Client: The target is a HicB-like antitoxin domain-containing protein from the Microgenomates group, possibly a single domain of it: MKTSILRYNVIIRKENRTFIAYVPSLGISDFGKTLEEAKRHVREAITCHIEGLIKTATEVPPPDAEEYYISYAEIPVPAGIKFAF

The starting binder is a nanobody: QVQLQESGGGLVQAGGSLRLSCAASGTTSSIMLMGWYRQAPGKEREFVATIYSRGYIDYADSVKGRFTISRDNAKNTVYLQMNSLKPEDTAVYYCAVQPYTSWGNKYWGQGTQVTVSS

Predicted starting complex, target first:
Amino acid sequence: MKTSILRYNVIIRKENRTFIAYVPSLGISDFGKTLEEAKRHVREAITCHIEGLIKTATEVPPPDAEEYYISYAEIPVPAGIKFAF
Amino acid sequence: QVQLQESGGGLVQAGGSLRLSCAASGTTSSIMLMGWYRQAPGKEREFVATIYSRGYIDYADSVKGRFTISRDNAKNTVYLQMNSLKPEDTAVYYCAVQPYTSWGNKYWGQGTQVTVSS
Repeated sequence: MKTSILRYNVIIRKENRTFIAYVPSLGISDFGKTLEEAKRHVREAITCHIEGLIKTATEVPPPDAEEYYISYAEIPVPAGIKFAF
Repeated sequence: QVQLQESGGGLVQAGGSLRLSCAASGTTSSIMLMGWYRQAPGKEREFVATIYSRGYIDYADSVKGRFTISRDNAKNTVYLQMNSLKPEDTAVYYCAVQPYTSWGNKYWGQGTQVTVSS
């Protein structure tokens, strides 16, 4: 049996003492009390999700691109604006 | 999609107690986290407490020991028991939830005012 490796990007944010991992291409999240725990939990969630798609003969989302960049932009605004959350 | 109904805010004297509630509806996915944030006038929204689906609880240092978060999974409801309230706890308190299938975003309630008089 041949094996392929699929890459899905994971974005992790810290909220207080907790790490929340998010997989944009699959729309799934998980969390951990450490960065490594969050990475492990979300890897398990990805695996479970993909195995489920295969078992139901559902198309598997393509792997993410090999080159991927995350950046930020800083926009000055008047003080006191209200945010839509 | 997800809708949040908050209740329990109000005016209370310092040293008093309040209990906030927030019921979530409109999701078919398990809710990964439910929590409370607050925003005082002129300040940024700050973390208060979050309870996760696996039972892990995280509190801001400023409320630890005074506030207790809990959830009722059958009702998809999160609670915040606030004891020993101080004037600096005065803020609008926002409920937030994130299902496991949420595309990275939290859903937010409308906020409930908590005012602690000295």

Where do they meet?

Consultant: The site covers target strand residues Arg13, Glu15, Thr18, Ile20, Tyr22 and Gly27 through Phe31, plus loop residues Asn16, Arg17, Lys33 and Phe85. The binder uses all three CDRs and some framework. Numbering is sequential along each chain, not by an antibody scheme. All structures and binding effects here are computed rather than measured.

Client: What does Y52N+K106H do? Binder Tyr52 in CDR2 rests against target Thr18 and Phe31, while Lys106 in CDR3 forms a salt bridge with target Glu15, near the like-charged Arg13.

Consultant: The candidate ranks far below the starting design and has no reliable pose. Losing the aromatic packing, the charge pair or both could be responsible.

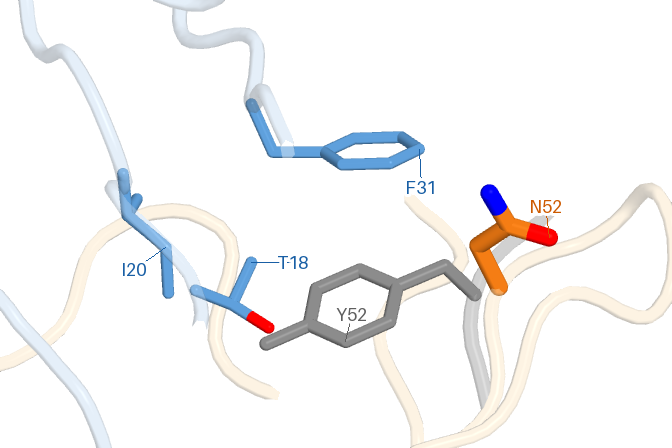
Y52N is overlaid on the earlier pose beside target Thr18, Ile20 and Phe31, with the old side chain gray, the new one orange and target residues blue. Here and below, any dashes link polar atoms that lie close in one sampled model; the text goes by what most predictions agree on, which may be fewer bonds.

Client: And S102F? Binder Ser102 in CDR3 only grazes target Gly27 and Ser29.

Consultant: Predicted binding is greatly reduced. The binder cannot be placed with confidence, but a phenyl ring may be too bulky so close to the target strand.

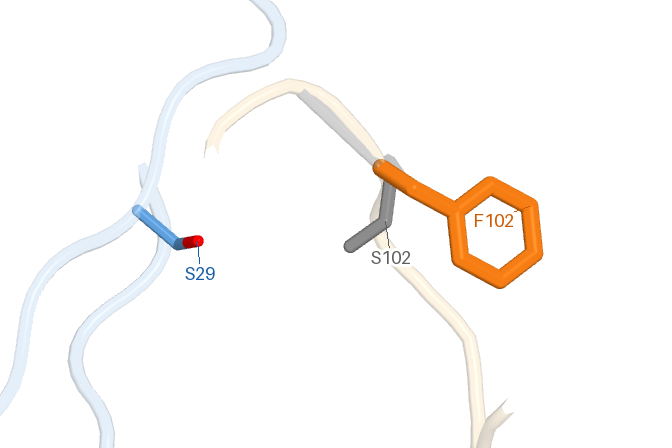
S102F is shown with target Ser29.

Client: What about Y56T+G104S? Tyr56 in CDR2 lies against target Thr18, Phe31 and Lys33, and the backbone of Gly104 in CDR3 hydrogen-bonds to target Arg13.

Consultant: It scores below the starting design, with no dependable pose. Threonine covers less surface than tyrosine, and serine restricts a backbone more than glycine, so either could matter.

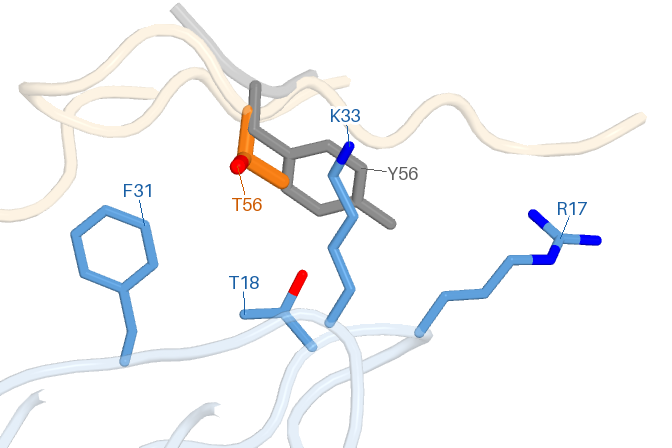
Y56T is shown with target Arg17, Thr18, Phe31 and Lys33.

Client: Suppose that same tyrosine changes alone, as Y56R?

Consultant: This is predicted to weaken binding. The new contacts are uncertain, but arginine gives up the aromatic ring and may bring positive charge near target Arg17 and Lys33.

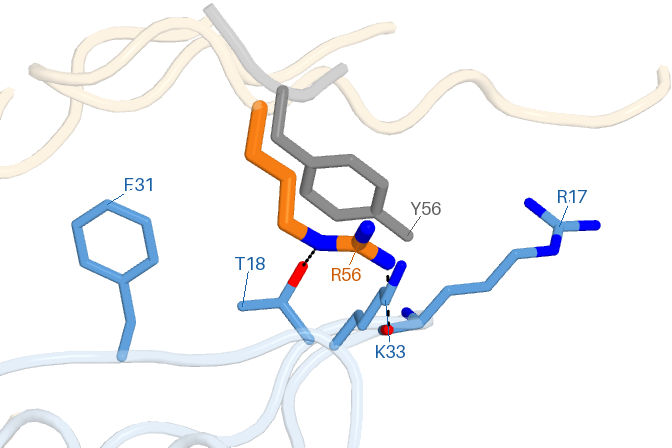
Y56R appears alongside target Arg17, Thr18, Phe31 and Lys33.

Client: How does G104R+K106Y fare? It replaces the CDR3 glycine bonded to target Arg13 and the lysine paired with target Glu15.

Consultant: The modelled interface deteriorates sharply, leaving no trustworthy pose. The new arginine could crowd or repel target Arg13, and tyrosine cannot keep the salt bridge. Their effects cannot be separated.

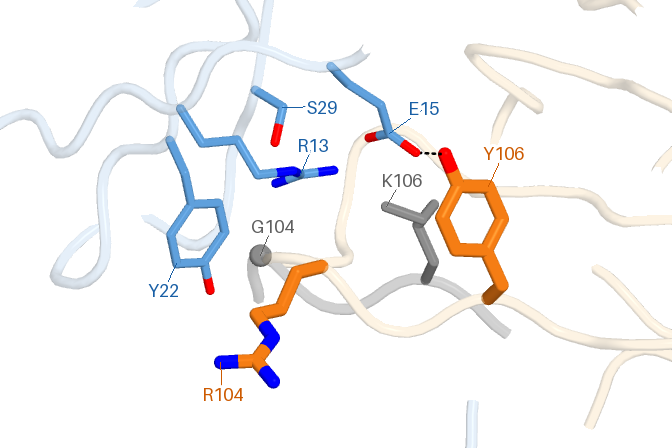
G104R+K106Y is shown with target Arg13, Glu15, Tyr22 and Ser29.

Client: What happens with Y59D? Tyr59 in CDR2 hydrogen-bonds through its backbone to target Arg17.

Consultant: The modelled interface improves, and this becomes the current lead. The backbone of binder Asp59 bonds to both target Asn16 and Arg17. Binder Tyr56 and Asp58 gain hydrogen bonds to target Thr18, and binder Trp103 gains contact with target Pro24. Meanwhile, binder Arg54 loses its salt bridge to target Asp30, its packing against Phe31 and its hydrogen bond to His41. Since Asp59 interacts through its backbone, the benefit may be indirect, with CDR2 settling better against the target loop.

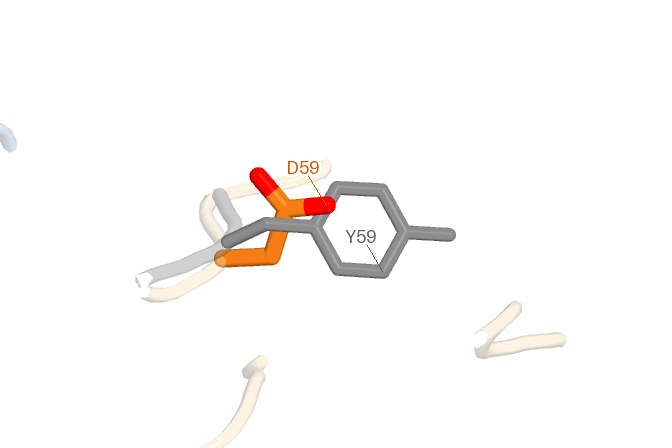
Y59D is shown with no target residue close enough to be drawn.

Client: From that lead, what about L33I+Y52F? Leu33 in CDR1 brushes target Ile20, and binder Tyr52 now contacts target Thr18, Ile20 and Phe31.

Consultant: It ranks far lower, and its pose is unresolved. Both replacements are conservative, so the contacts offer little explanation. The tyrosine hydroxyl may matter, or isoleucine's branching near the backbone may disturb CDR1.

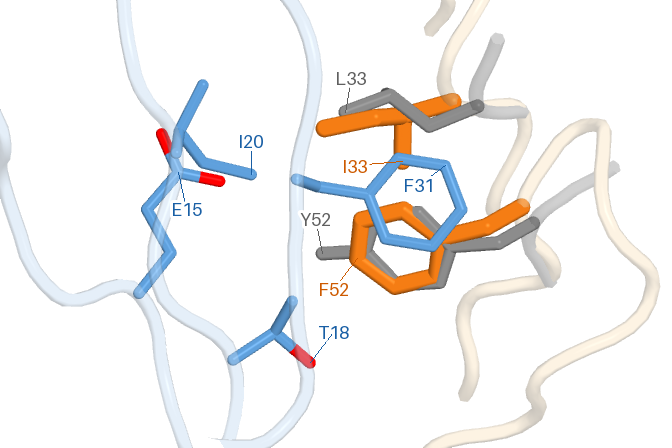
L33I+Y52F is shown with target Glu15, Thr18, Ile20 and Phe31.

Client: And Y52K+D58L? Besides that tyrosine, it changes Asp58 in CDR2, which hydrogen-bonds to target Asn16, Arg17 and Thr18 and pairs with the charge of Arg17.

Consultant: Predicted binding is much reduced, with no credible placement. Leucine's side chain cannot sustain that polar network, and lysine would put a charge on a largely nonpolar patch. Both are plausible causes.

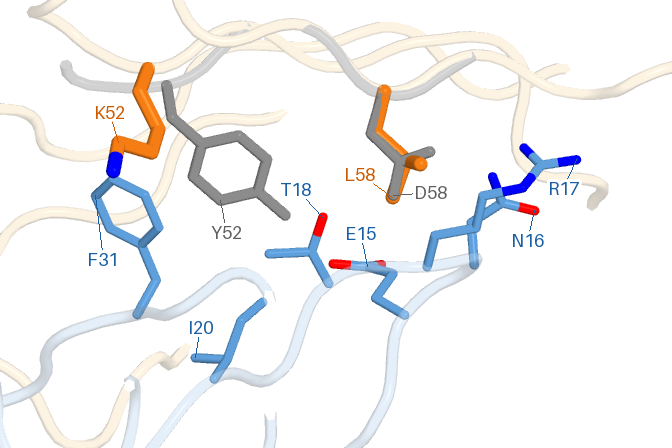
Y52K+D58L is overlaid on the earlier pose near target Asn16, Arg17, Thr18, Ile20 and Phe31.

Client: What does R54T+W103I do? Arg54 in CDR2 now lacks a steady partner. Trp103 in CDR3 lies against target Pro24, Leu26 and Gly27, with its backbone bonded to target Tyr22.

Consultant: It scores above the current lead, so both replacements carry forward. Binder Thr54 rests on target Phe31, while binder Ile103 only just reaches target Tyr22. The new packing may outweigh the lost tryptophan contacts, though neither replacement can be credited alone.

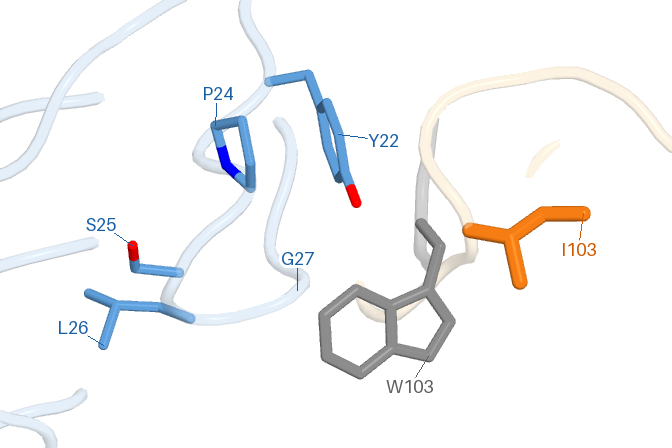
W103I is shown with target Tyr22, Pro24, Ser25, Leu26 and Gly27.

Client: With binder Thr54 against target Phe31, how does T54I compare?

Consultant: It ranks lower, so threonine stays. Isoleucine still meets target Phe31, but a hydrogen bond from binder Ser102 to target Ser29 disappears. The larger side chain may shift how the binder sits.

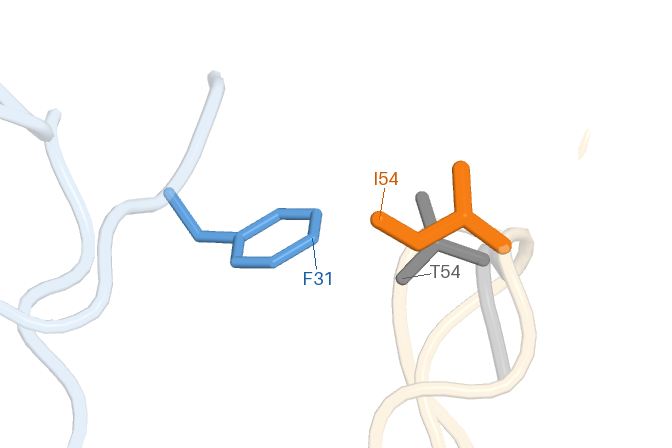
T54I is shown beside target Phe31.

Client: What about Y56D+Y100T? Binder Tyr56 now bonds to target Thr18 and leans on it and Lys33. Tyr100 in CDR3 pairs backbone to backbone with target Ser29 and lies against Asp30.

Consultant: This is predicted to weaken binding greatly, and no clear pose emerges. Removing both rings probably strips away packing. Threonine could still make the backbone bond, but may support it less well.

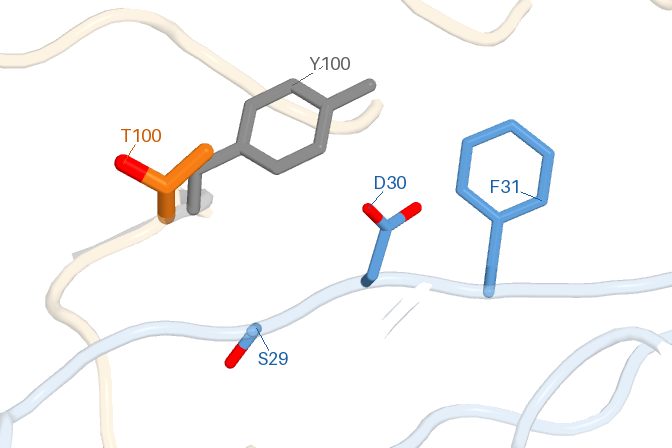
Y100T is shown with target Ser29, Asp30 and Phe31.

Client: And M34R+S102G? Met34 in CDR1 has no lasting target contact. Binder Ser102 now shares a backbone hydrogen bond with target Gly27 and also bonds to target Ser29.

Consultant: Predicted binding is improved, making this the current lead. Binder Gly102 keeps the backbone pairing with target Gly27 but drops the bond to Ser29, and binder Arg34 finds no steady partner on the target. The contacts don't explain the gain. Glycine may ease the loop's fit, or arginine may act indirectly.

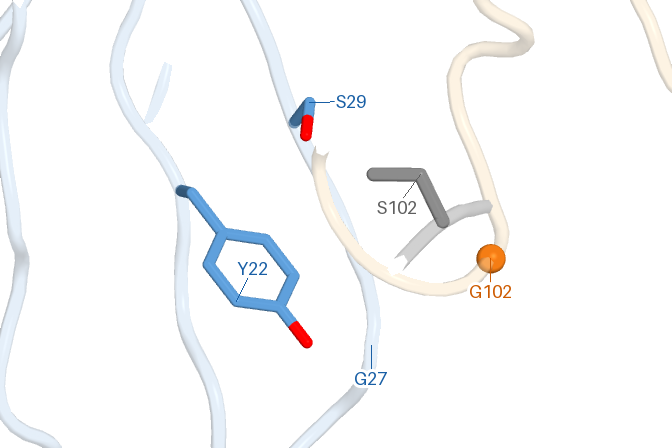
S102G is shown with target Tyr22, Gly27 and Ser29.

Client: How does T101M fare? Thr101 in CDR3 makes only glancing contact with target Gly27 and Ile28.

Consultant: It scores far below the current lead. Binder Met101 settles against target Ile28, and binder Met32 and Tyr52 gain contact with target Ile20, but binder Tyr56 loses its hydrogen bond to target Thr18. The longer side chain may push the binder into a less favorable position, though these changes hardly account for so large a drop.

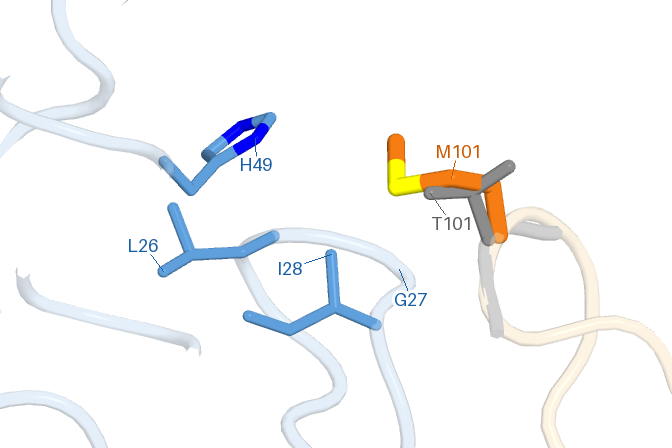
T101M is shown with target Leu26, Gly27, Ile28 and His49.

Client: What about I103L? In the current lead, the backbone of binder Ile103 hydrogen-bonds to target Tyr22.

Consultant: Predicted binding is essentially unchanged, and isoleucine is retained. Leucine keeps that bond, while framework Tyr37 and Phe47 gain packing against target Glu15. A contact made through the backbone plausibly tolerates either side chain.

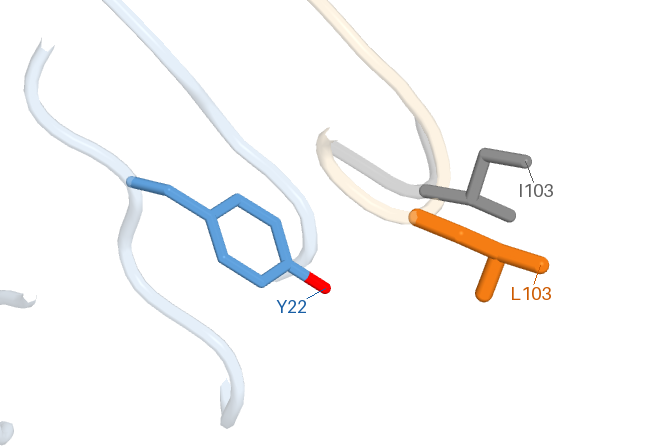
I103L is shown beside target Tyr22.

Client: And Q98G? Gln98 in CDR3 hydrogen-bonds to target Arg13 and Ser29.

Consultant: The modelled interface deteriorates severely, with no reliable pose. Glycine cannot bridge those target residues, and it may also loosen the base of CDR3.

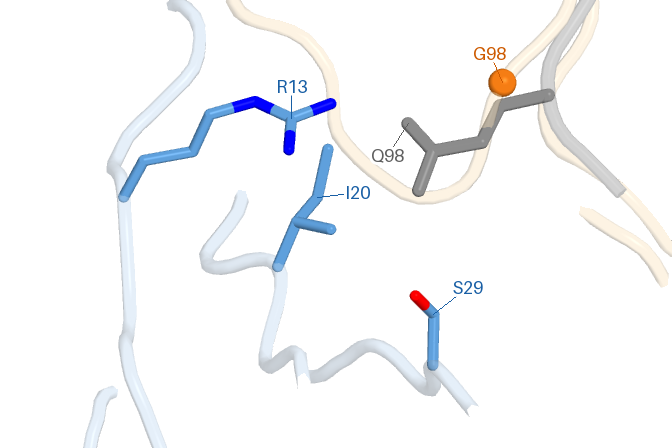
Q98G is overlaid on the earlier pose with target Arg13, Ile20 and Ser29.

Client: What does Y56T+G104I do? Binder Tyr56 still contacts target Thr18 and Lys33, and the backbone of binder Gly104 still bonds to target Arg13.

Consultant: It ranks far lower, and its contacts are uncertain. The drop is larger than with Y56T+G104S, hinting that bulk at binder position 104 is costly, although the two candidates come from different leads.

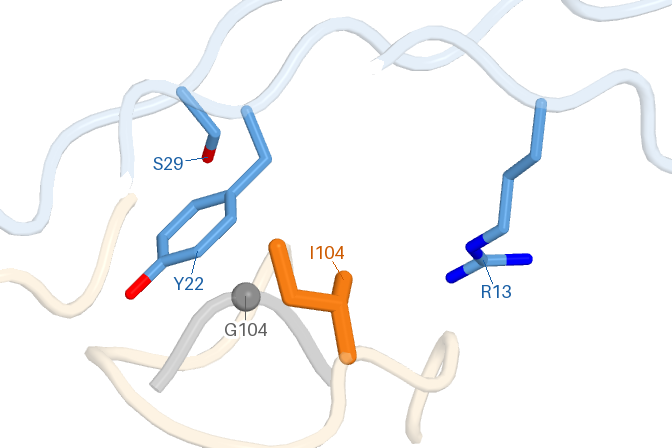
G104I is shown with target Arg13, Tyr22 and Ser29.

Client: Which design ranks highest overall?

Consultant: The one carrying M34R+R54T+Y59D+S102G+W103I. It ranks far above the start, and its predicted interface is moderately confident. Its sequence is: QVQLQESGGGLVQAGGSLRLSCAASGTTSSIMLRGWYRQAPGKEREFVATIYSTGYIDDADSVKGRFTISRDNAKNTVYLQMNSLKPEDTAVYYCAVQPYTGIGNKYWGQGTQVTVSS

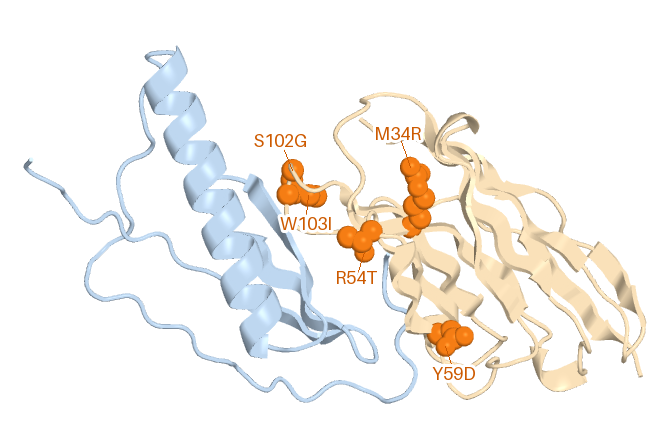
The final complex shows the target in pale blue and the binder in pale orange, with side chains that differ from the start as orange spheres.

Client: So what does this target want from a binder?

Consultant: In CDR2, the predictions favor tyrosines at 52 and 56 covering the patch around target Thr18, Phe31 and Lys33, and Asp58 bonding to target Asn16, Arg17 and Thr18. Aspartate is preferred to tyrosine at binder position 59, and compact threonine to isoleucine at 54. Binder Met32 and framework Tyr37, Arg45, Phe47 and Asp61 add contacts whose importance is untested.

In CDR3, they favor Gln98 bridging target Arg13 and Ser29, backbone pairing from binder Tyr100 and a small residue at 102, and binder Gly104 and Lys106 facing target Arg13 and Glu15. Binder position 103 accepts isoleucine or leucine. The evidence for binder positions 52, 58, 100, 104 and 106 is less firm, because they change only in pairs.

The predictions disfavor bulky replacements at 101 or 102, and probably 104, along with removing the contacting tyrosines or the Gln98 side chain. Backbone fit and well-placed polar bonds appear to count for more here than added hydrophobic bulk.